Side-chain edits in a minibinder against an HI0074 family subunit

A helical leucine, ringed by the binder's aromatic side chains in the starting model, marks this site on the HI0074 family nucleotidyltransferase substrate-binding subunit from Rickettsieae. All structures and outcomes here come from prediction rather than measurement.

Target sequence: MKDPKIELGFLKLSRALISLEDIAFKPQQEDRSNIDASIQRFEFTIELFWKLLRVILESKGVAVQYPKDVLREAFKGHLIDHEQEWLKMLLDRNVTSHTYDEQLADRIYNNIKSYIPILRSTFDRLNFIKDSII

Starting minibinder, 73 residues: EEEEEEDDDEEDEEEERKYLERSEIMDIFFDLFDIIFQILDELEEEGGSPESKKIFQKILMKLWEAYMEVLSQ

The two are predicted to dock like this:
């Protein structure tokens, strides 16, 4: 049986993740627009990810409100692996929301490139098992 | 006999202790980040001085750098 909210969440997240992958790995020579776009798309992808995880947890009777708590419960429930990397991703997203500096942006952009395989593998695994989530 | 049991238990307890200590350090970092984010949000909302905002943004940057260094170990 399919839950429409969860199905919509997977669709939105799939599109956002593809969009992030497209911009982060484009071959570029000193184009800061790639960096800024990657950070914006990363922030959006993280938002969609934790909101999808929250809806999945709610369907299992687990009510958590805040992103950090959602990620910790998702780890306890085996929806995600690599808890520390997920908390690091959430922190980087929050830092970019509160301050901007070119050195910070460069470092977070490099972090994002290392995060994308984790985001992709987590999404693919969840998508593969999504019919058994409910 | 006694050495084997004590060595195995001691190694397992040390590994668990190191994991708990690292987890506690990470929790402290996240608590500090939440405090700084709250301060910056209040300064933005209440129209705090640009100097105060810059100071806390610098603190945020330094805290993030320290956190990243701890993670690399």
């Amino acid at each position: 049986m399919k839950d429409p909210k969860i199905e919509l969440g997977f669709l939105k997240l799939s599109r956002a993740l593809i969009s992030l992958e497209d911009i982060a790995f484009k071959p570029q020579q000193e184009d800061r627009s790639n960096i800024d776009a990657s950070i914006q798309r990363f922030e959006f992808t993280i938002e969609l990810f934790w909101k999808l995880l929250r809806v999945i947890l709610e369907s299992k009777g687990v009510a958590v409100q805040y992103p950090k708590d959602v990620l910790r419960e998702a780890f306890k429930g085996h929806l995600i692996d690599h808890e520390q990397e997920w908390l690091k991703m959430l922190l980087d997203r929050n830092v970019t929301s509160h301050t901007y500096d070119e050195q910070l942006a460069d470092r977070i952009y490099n972090n994002i490139k290392s995060y994308i395989p984790i985001l992709r593998s987590t999404f693919d695994r969840l998508n593969f098992i999504k019919d058994s989530i409910i | 006999e006694e050495e084997e049991e004590e060595d195995d238990d001691e190694e397992d307890e040390e590994e668990e202790r190191k994991y708990l200590e690292r987890s506690e350090i990470m929790d402290i970092f996240f608590d500090l980040f939440d405090i700084i984010f709250q301060i910056l949000d209040e300064l933005e909302e209440e129209g705090g001085s640009p100097e105060s905002k810059k100071i806390f943004q610098k603190i945020l940057m330094k805290l993030w750098e320290a956190y990243m260094e701890v993670l690399s170990q």

Each candidate makes one binder edit to the baseline, the best design so far, and replaces it only if predicted to be better.

Candidate 1. The edit p.Phe37Leu changes a helix 1 ring that rests against target Leu91, Asn94, Val95 and His98. The predicted outcome for binding is a decline. The model cannot place this binder reliably, so its contacts are unknown, but leucine may be too small to replace the ring.

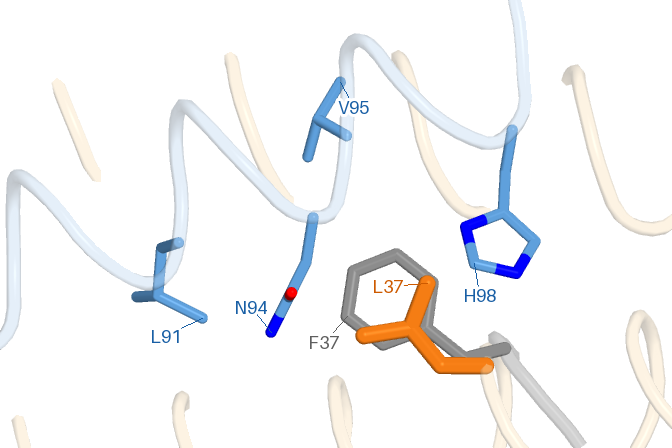
Close-up of p.Phe37Leu, with the old side chain gray, the new one orange, and target Leu91, Asn94, Val95 and His98 blue. These views use one predicted model apiece and draw its polar contacts as dashes; the description keeps to bonds found in a majority of the models.

Candidate 2. Helix 2 is changed by p.Trp64Tyr. The tryptophan hydrogen-bonds to target Asp92 and touches Leu91, Val95, Leu104, Arg107 and Ile108. Enhanced binding is predicted to follow, and the edit is kept. Tyrosine hydrogen-bonds to both Asp92 and Asn111 while staying against Val95 and Leu104. A ring tipped with a hydroxyl probably suits this partly polar, partly hydrophobic patch.

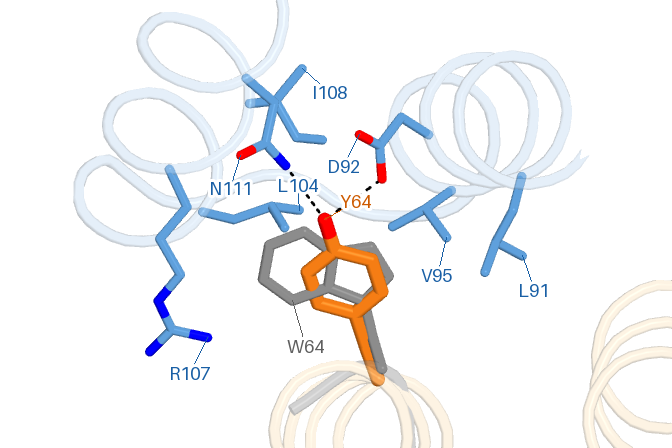
The p.Trp64Tyr site with target residues including Asp92, Val95, Leu104 and Asn111.

Candidate 3. The edit p.Glu42Ser removes a helix 1 charge that has no lasting contact with the target. It is predicted to favor complex formation and joins the baseline. Serine makes no steady contact either, so the contacts do not explain the gain.

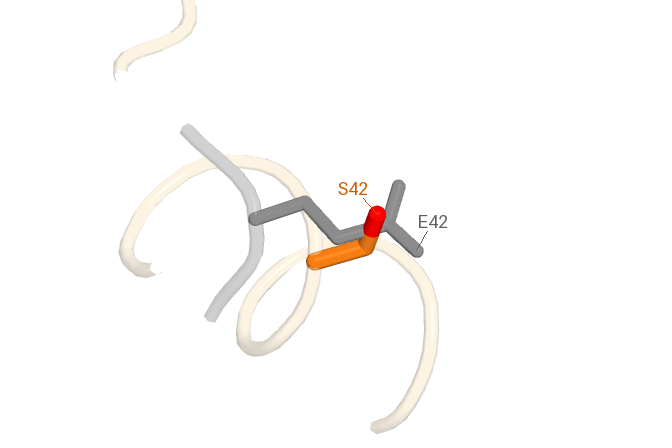
The p.Glu42Ser site, with no target residue near enough to draw.

Candidate 4. In helix 2, p.Met61Val shortens a side chain lying against target Thr99 and Leu104. In the model it seems to help binding, and it is retained. Valine meets target Asp101, while binder Tyr64 gains contact with target Arg107 and Ile108, and binder Met68 with Arg107. The compact residue may let this helix settle closer.

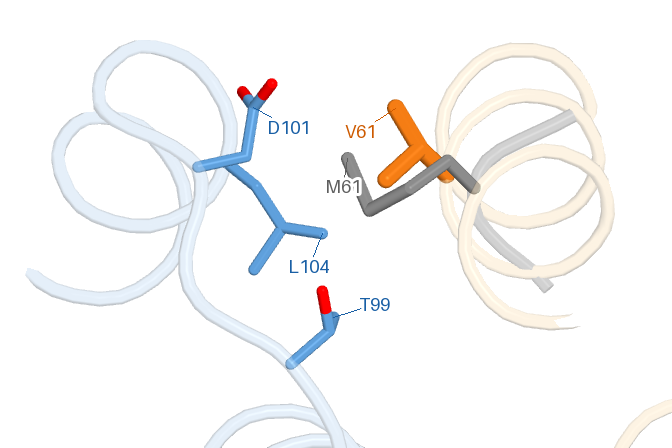
The p.Met61Val site with target Thr99, Asp101 and Leu104.

Candidate 5. The edit p.Ile35Pro is applied at a helix 1 position with no steady target contact. It yields a binder predicted to be tighter and is carried forward. Proline finds no partner itself, but binder Tyr19 and Arg22 now meet target Gln84, Tyr19 with a backbone hydrogen bond. Binder Asp34 loses its salt bridge to target Lys68. Proline often bends helices, which might account for these shifts.

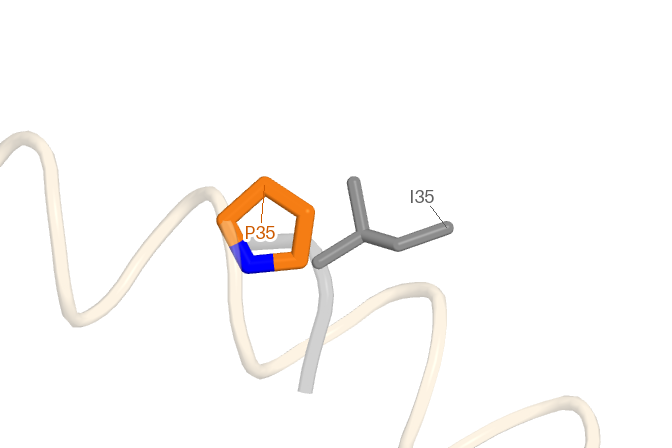
The p.Ile35Pro site, with no target residue near enough to draw.

Candidate 6. The edit p.Arg22Asn replaces a helix 1 arginine that touches target Gln84 and lies near the likewise positive Lys88. The prediction is a wash, and the baseline stands. Asparagine only grazes Gln84, so relief of repulsion may be offset by lost packing.

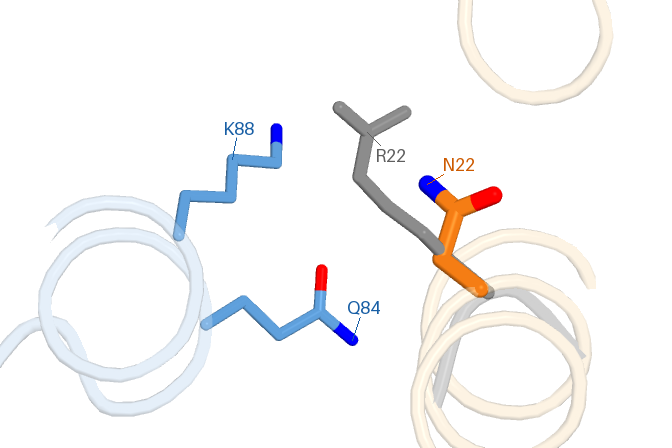
The p.Arg22Asn site with target Gln84 and Lys88.

Candidate 7. The edit p.Phe37Gly removes the side chain covering target Leu91, Asn94, Val95 and His98. The computed outcome for binding is a steep decline. Glycine scarcely reaches His98, and binder Tyr19 and Arg22 leave target Gln84. New contacts elsewhere, including a salt bridge from binder Asp31 to target Lys68, apparently cannot replace the buried ring.

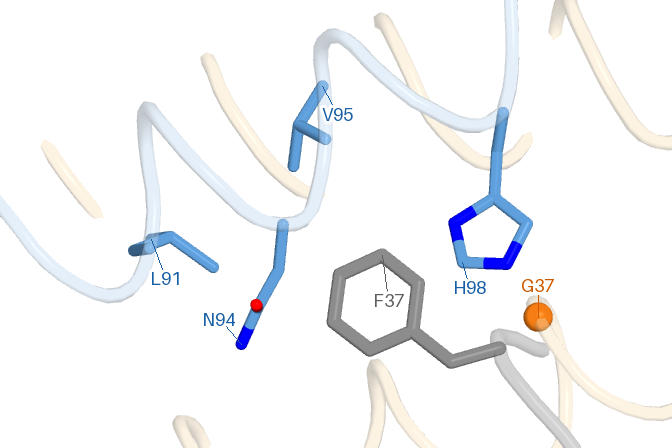
The p.Phe37Gly site with target Leu91, Asn94, Val95 and His98.

Candidate 8. The binder is changed by p.Phe37Asn, putting an amide where the ring spans the target helix from Leu91 to His98. Severe impairment of binding is predicted. Asparagine hydrogen-bonds to His98 but gives up Leu91, Asn94 and Val95, suggesting that a polar bond is a poor exchange for broad nonpolar coverage.

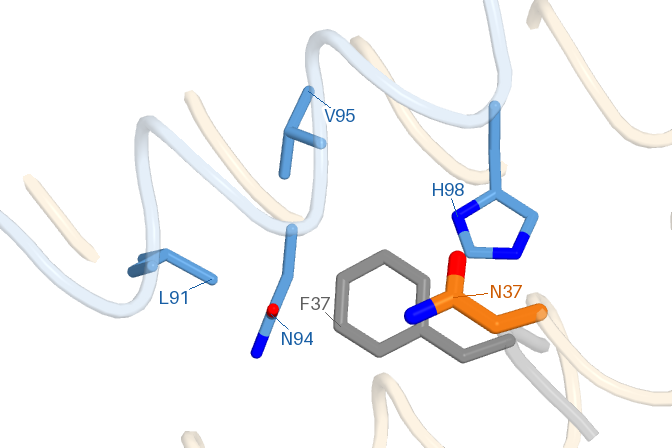
The p.Phe37Asn site with target Leu91, Asn94, Val95 and His98.

Candidate 9. In helix 1, p.Phe30Val replaces a ring set against target Lys68, Leu87 and Leu91. The edit is predicted to strongly disfavor complex formation. Valine merely brushes Lys68 and Leu91. Although binder Asp31 and Asp34 gain salt bridges to Lys68, the short side chain probably leaves too much of the leucine surface uncovered.

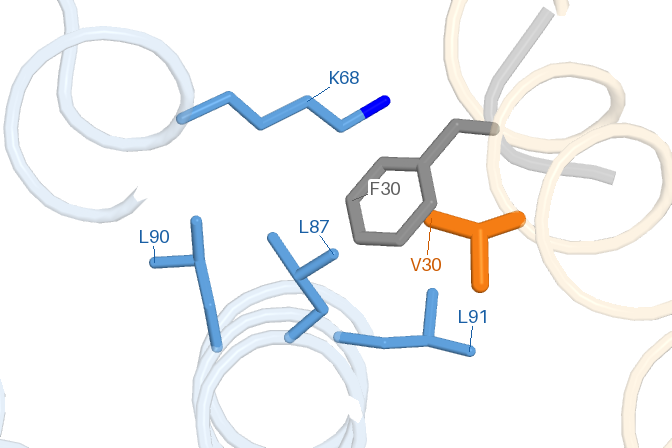
The p.Phe30Val site with target Lys68, Leu87, Leu90 and Leu91.

Candidate 10. The edit p.Leu60Phe enlarges a helix 2 residue that touches target Thr99. It seems to hurt modelled binding badly. The ring reaches Val95 as well as Thr99, but binder Phe33 loses Val95, and binder Gln57 loses both Thr99 and its hydrogen bond to the target His98 backbone. The added bulk likely crowds these neighbors out.

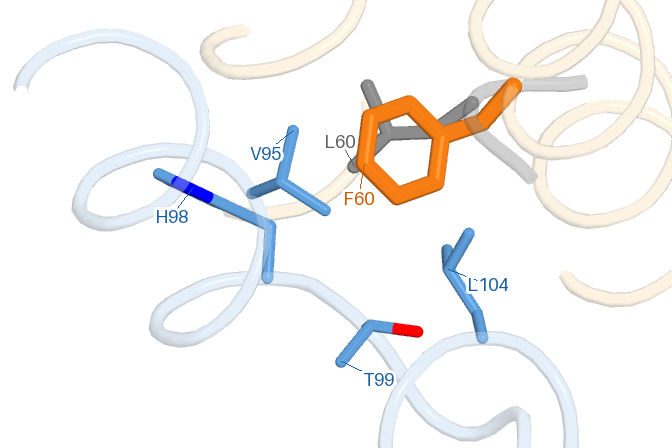
The p.Leu60Phe site with target Val95, His98, Thr99 and Leu104.

Candidate 11. The edit p.Tyr64Arg replaces the tyrosine that hydrogen-bonds to target Asp92 and Asn111 and lies against Val95, Leu104 and Ile108. It yields a binder expected to be far looser. Arginine forms a salt bridge with Asp92 and keeps Val95 and Leu104, but loses Asn111 and Ile108. Charge pairing seems not to compensate for the ring's fit.

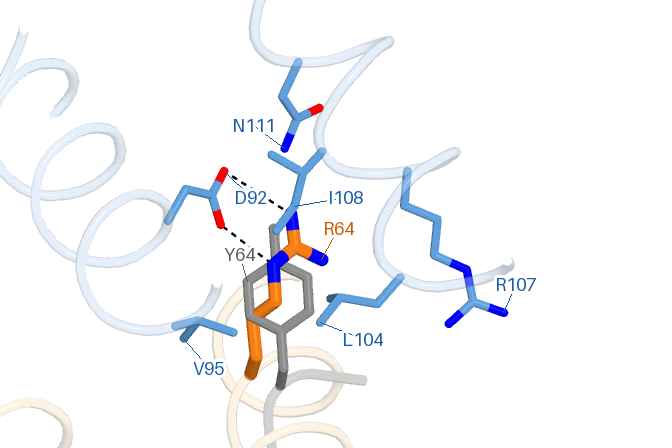
The p.Tyr64Arg site with target residues including Asp92, Val95, Ile108 and Asn111.

Candidate 12. In helix 2, p.Met68Gln alters a residue only just within reach of target Arg107 and Asn111. By prediction it is likely a wash, and methionine stays. Glutamine skims the same residues and Asp92, so this position probably contributes little with either side chain.

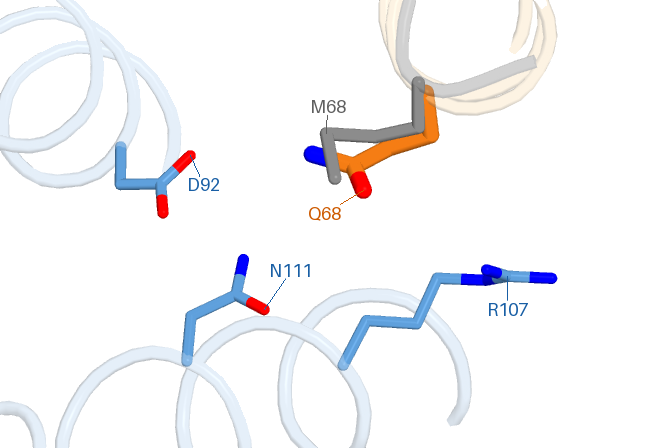
The p.Met68Gln site with target Asp92, Arg107 and Asn111.

Candidate 13. The edit p.Phe30Tyr adds a hydroxyl to the ring contacting target Lys68, Leu87 and Leu91. The predicted outcome for binding is essentially no change, and phenylalanine stays. Tyrosine preserves that packing and adds hydrogen bonds to the Leu87 and Leu91 backbone, which may only repay the cost of stripping water from the hydroxyl.

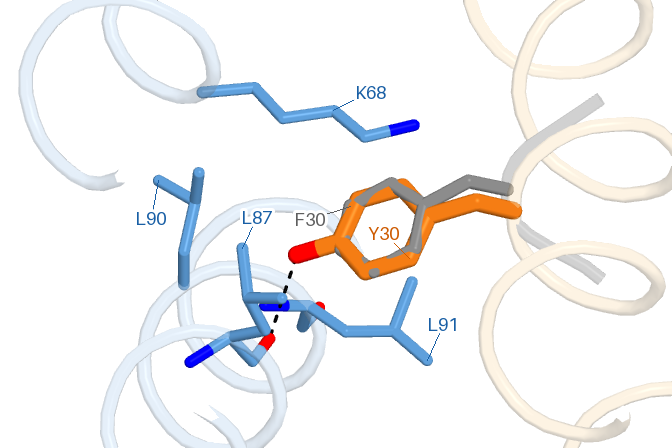
The p.Phe30Tyr site with target Lys68, Leu87, Leu90 and Leu91.

Candidate 14. Helix 1 is changed by p.Phe33Tyr, at a ring facing target Leu91 and Val95. What follows in the model is impaired binding. Tyrosine touches the same residues, so the contacts offer no clear explanation, though a hydroxyl may be costly beside these nonpolar side chains.

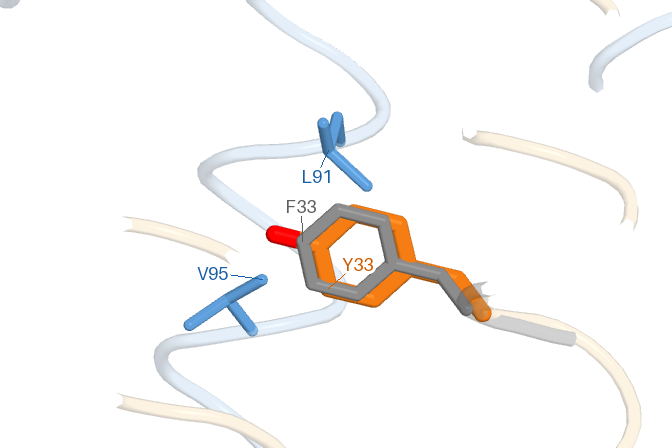
The p.Phe33Tyr site with target Leu91 and Val95.

Candidate 15. The edit p.Met26Ser shortens a helix 1 side chain lying along target Gln84, Leu87 and Lys88. It is computed to disfavor complex formation heavily. Serine hardly reaches Gln84, which also loses its hydrogen bonds with binder Ser23 and the Tyr19 backbone. Methionine's nonpolar length probably holds this stretch against the target.

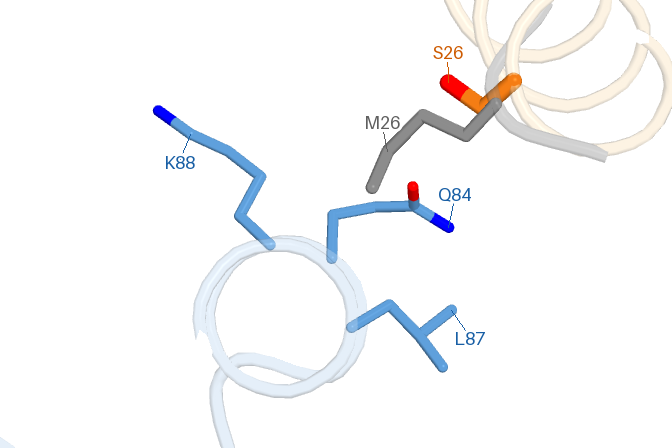
The p.Met26Ser site with target Gln84, Leu87 and Lys88.

Candidate 16. The edit p.Phe37Ser substitutes a small polar residue for the ring on target Leu91, Asn94, Val95 and His98. The prediction is a major setback. Serine retains only His98, now with a backbone hydrogen bond, and binder Leu60 loses target Thr99. As with the other replacements here, lost ring coverage is the likely cause.

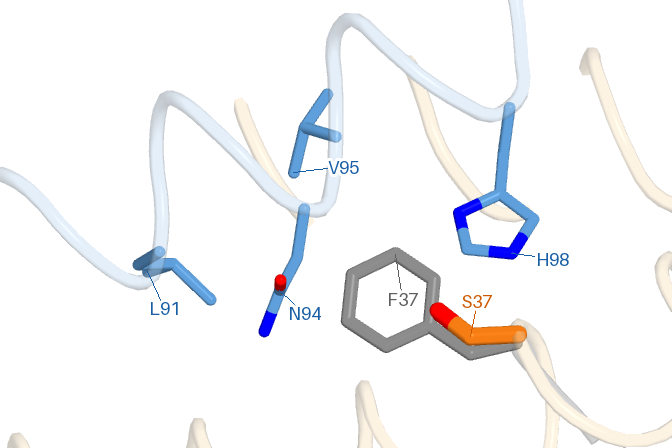
The p.Phe37Ser site with target Leu91, Asn94, Val95 and His98.

The best design is candidate 5, which carries p.Ile35Pro, p.Glu42Ser, p.Met61Val and p.Trp64Tyr. It is predicted to be far better than the start, and its interface is modelled with confidence.

Final sequence: EEEEEEDDDEEDEEEERKYLERSEIMDIFFDLFDPIFQILDSLEEEGGSPESKKIFQKILVKLYEAYMEVLSQ

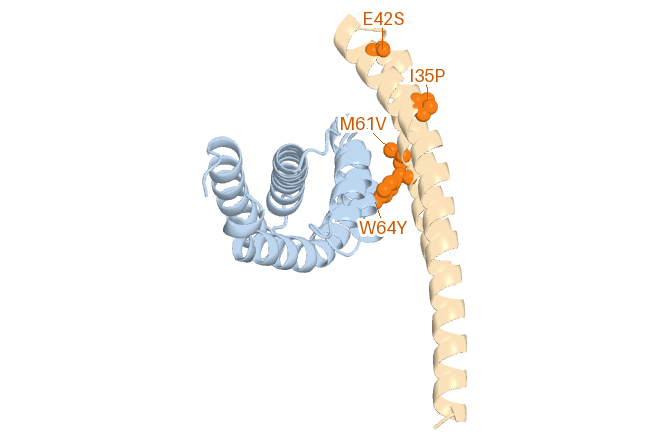
The final complex, with the target pale blue, the binder pale orange, and side chains that differ from the start as orange spheres.

The predictions favor a binder that covers target Leu87, Leu91 and Val95 with large hydrophobic side chains: methionine at binder position 26, phenylalanine or tyrosine at 30, and phenylalanine at 33 and 37. On helix 2 they favor tyrosine at 64, hydrogen-bonded to target Asp92 and Asn111, with leucine at 60 and a compact valine at 61. Proline at 35 and serine at 42 are favored without steady contacts of their own. Around this core, binder Asp27 pairs with target Arg72, and binder Asp41 and Gln57 hydrogen-bond to target His98, though no edit tests these directly. The predictions argue against small residues at 26, 30 or 37, a hydroxyl on the ring at 33, aromatic bulk at 60 and arginine at 64, even where a new hydrogen bond or salt bridge appears.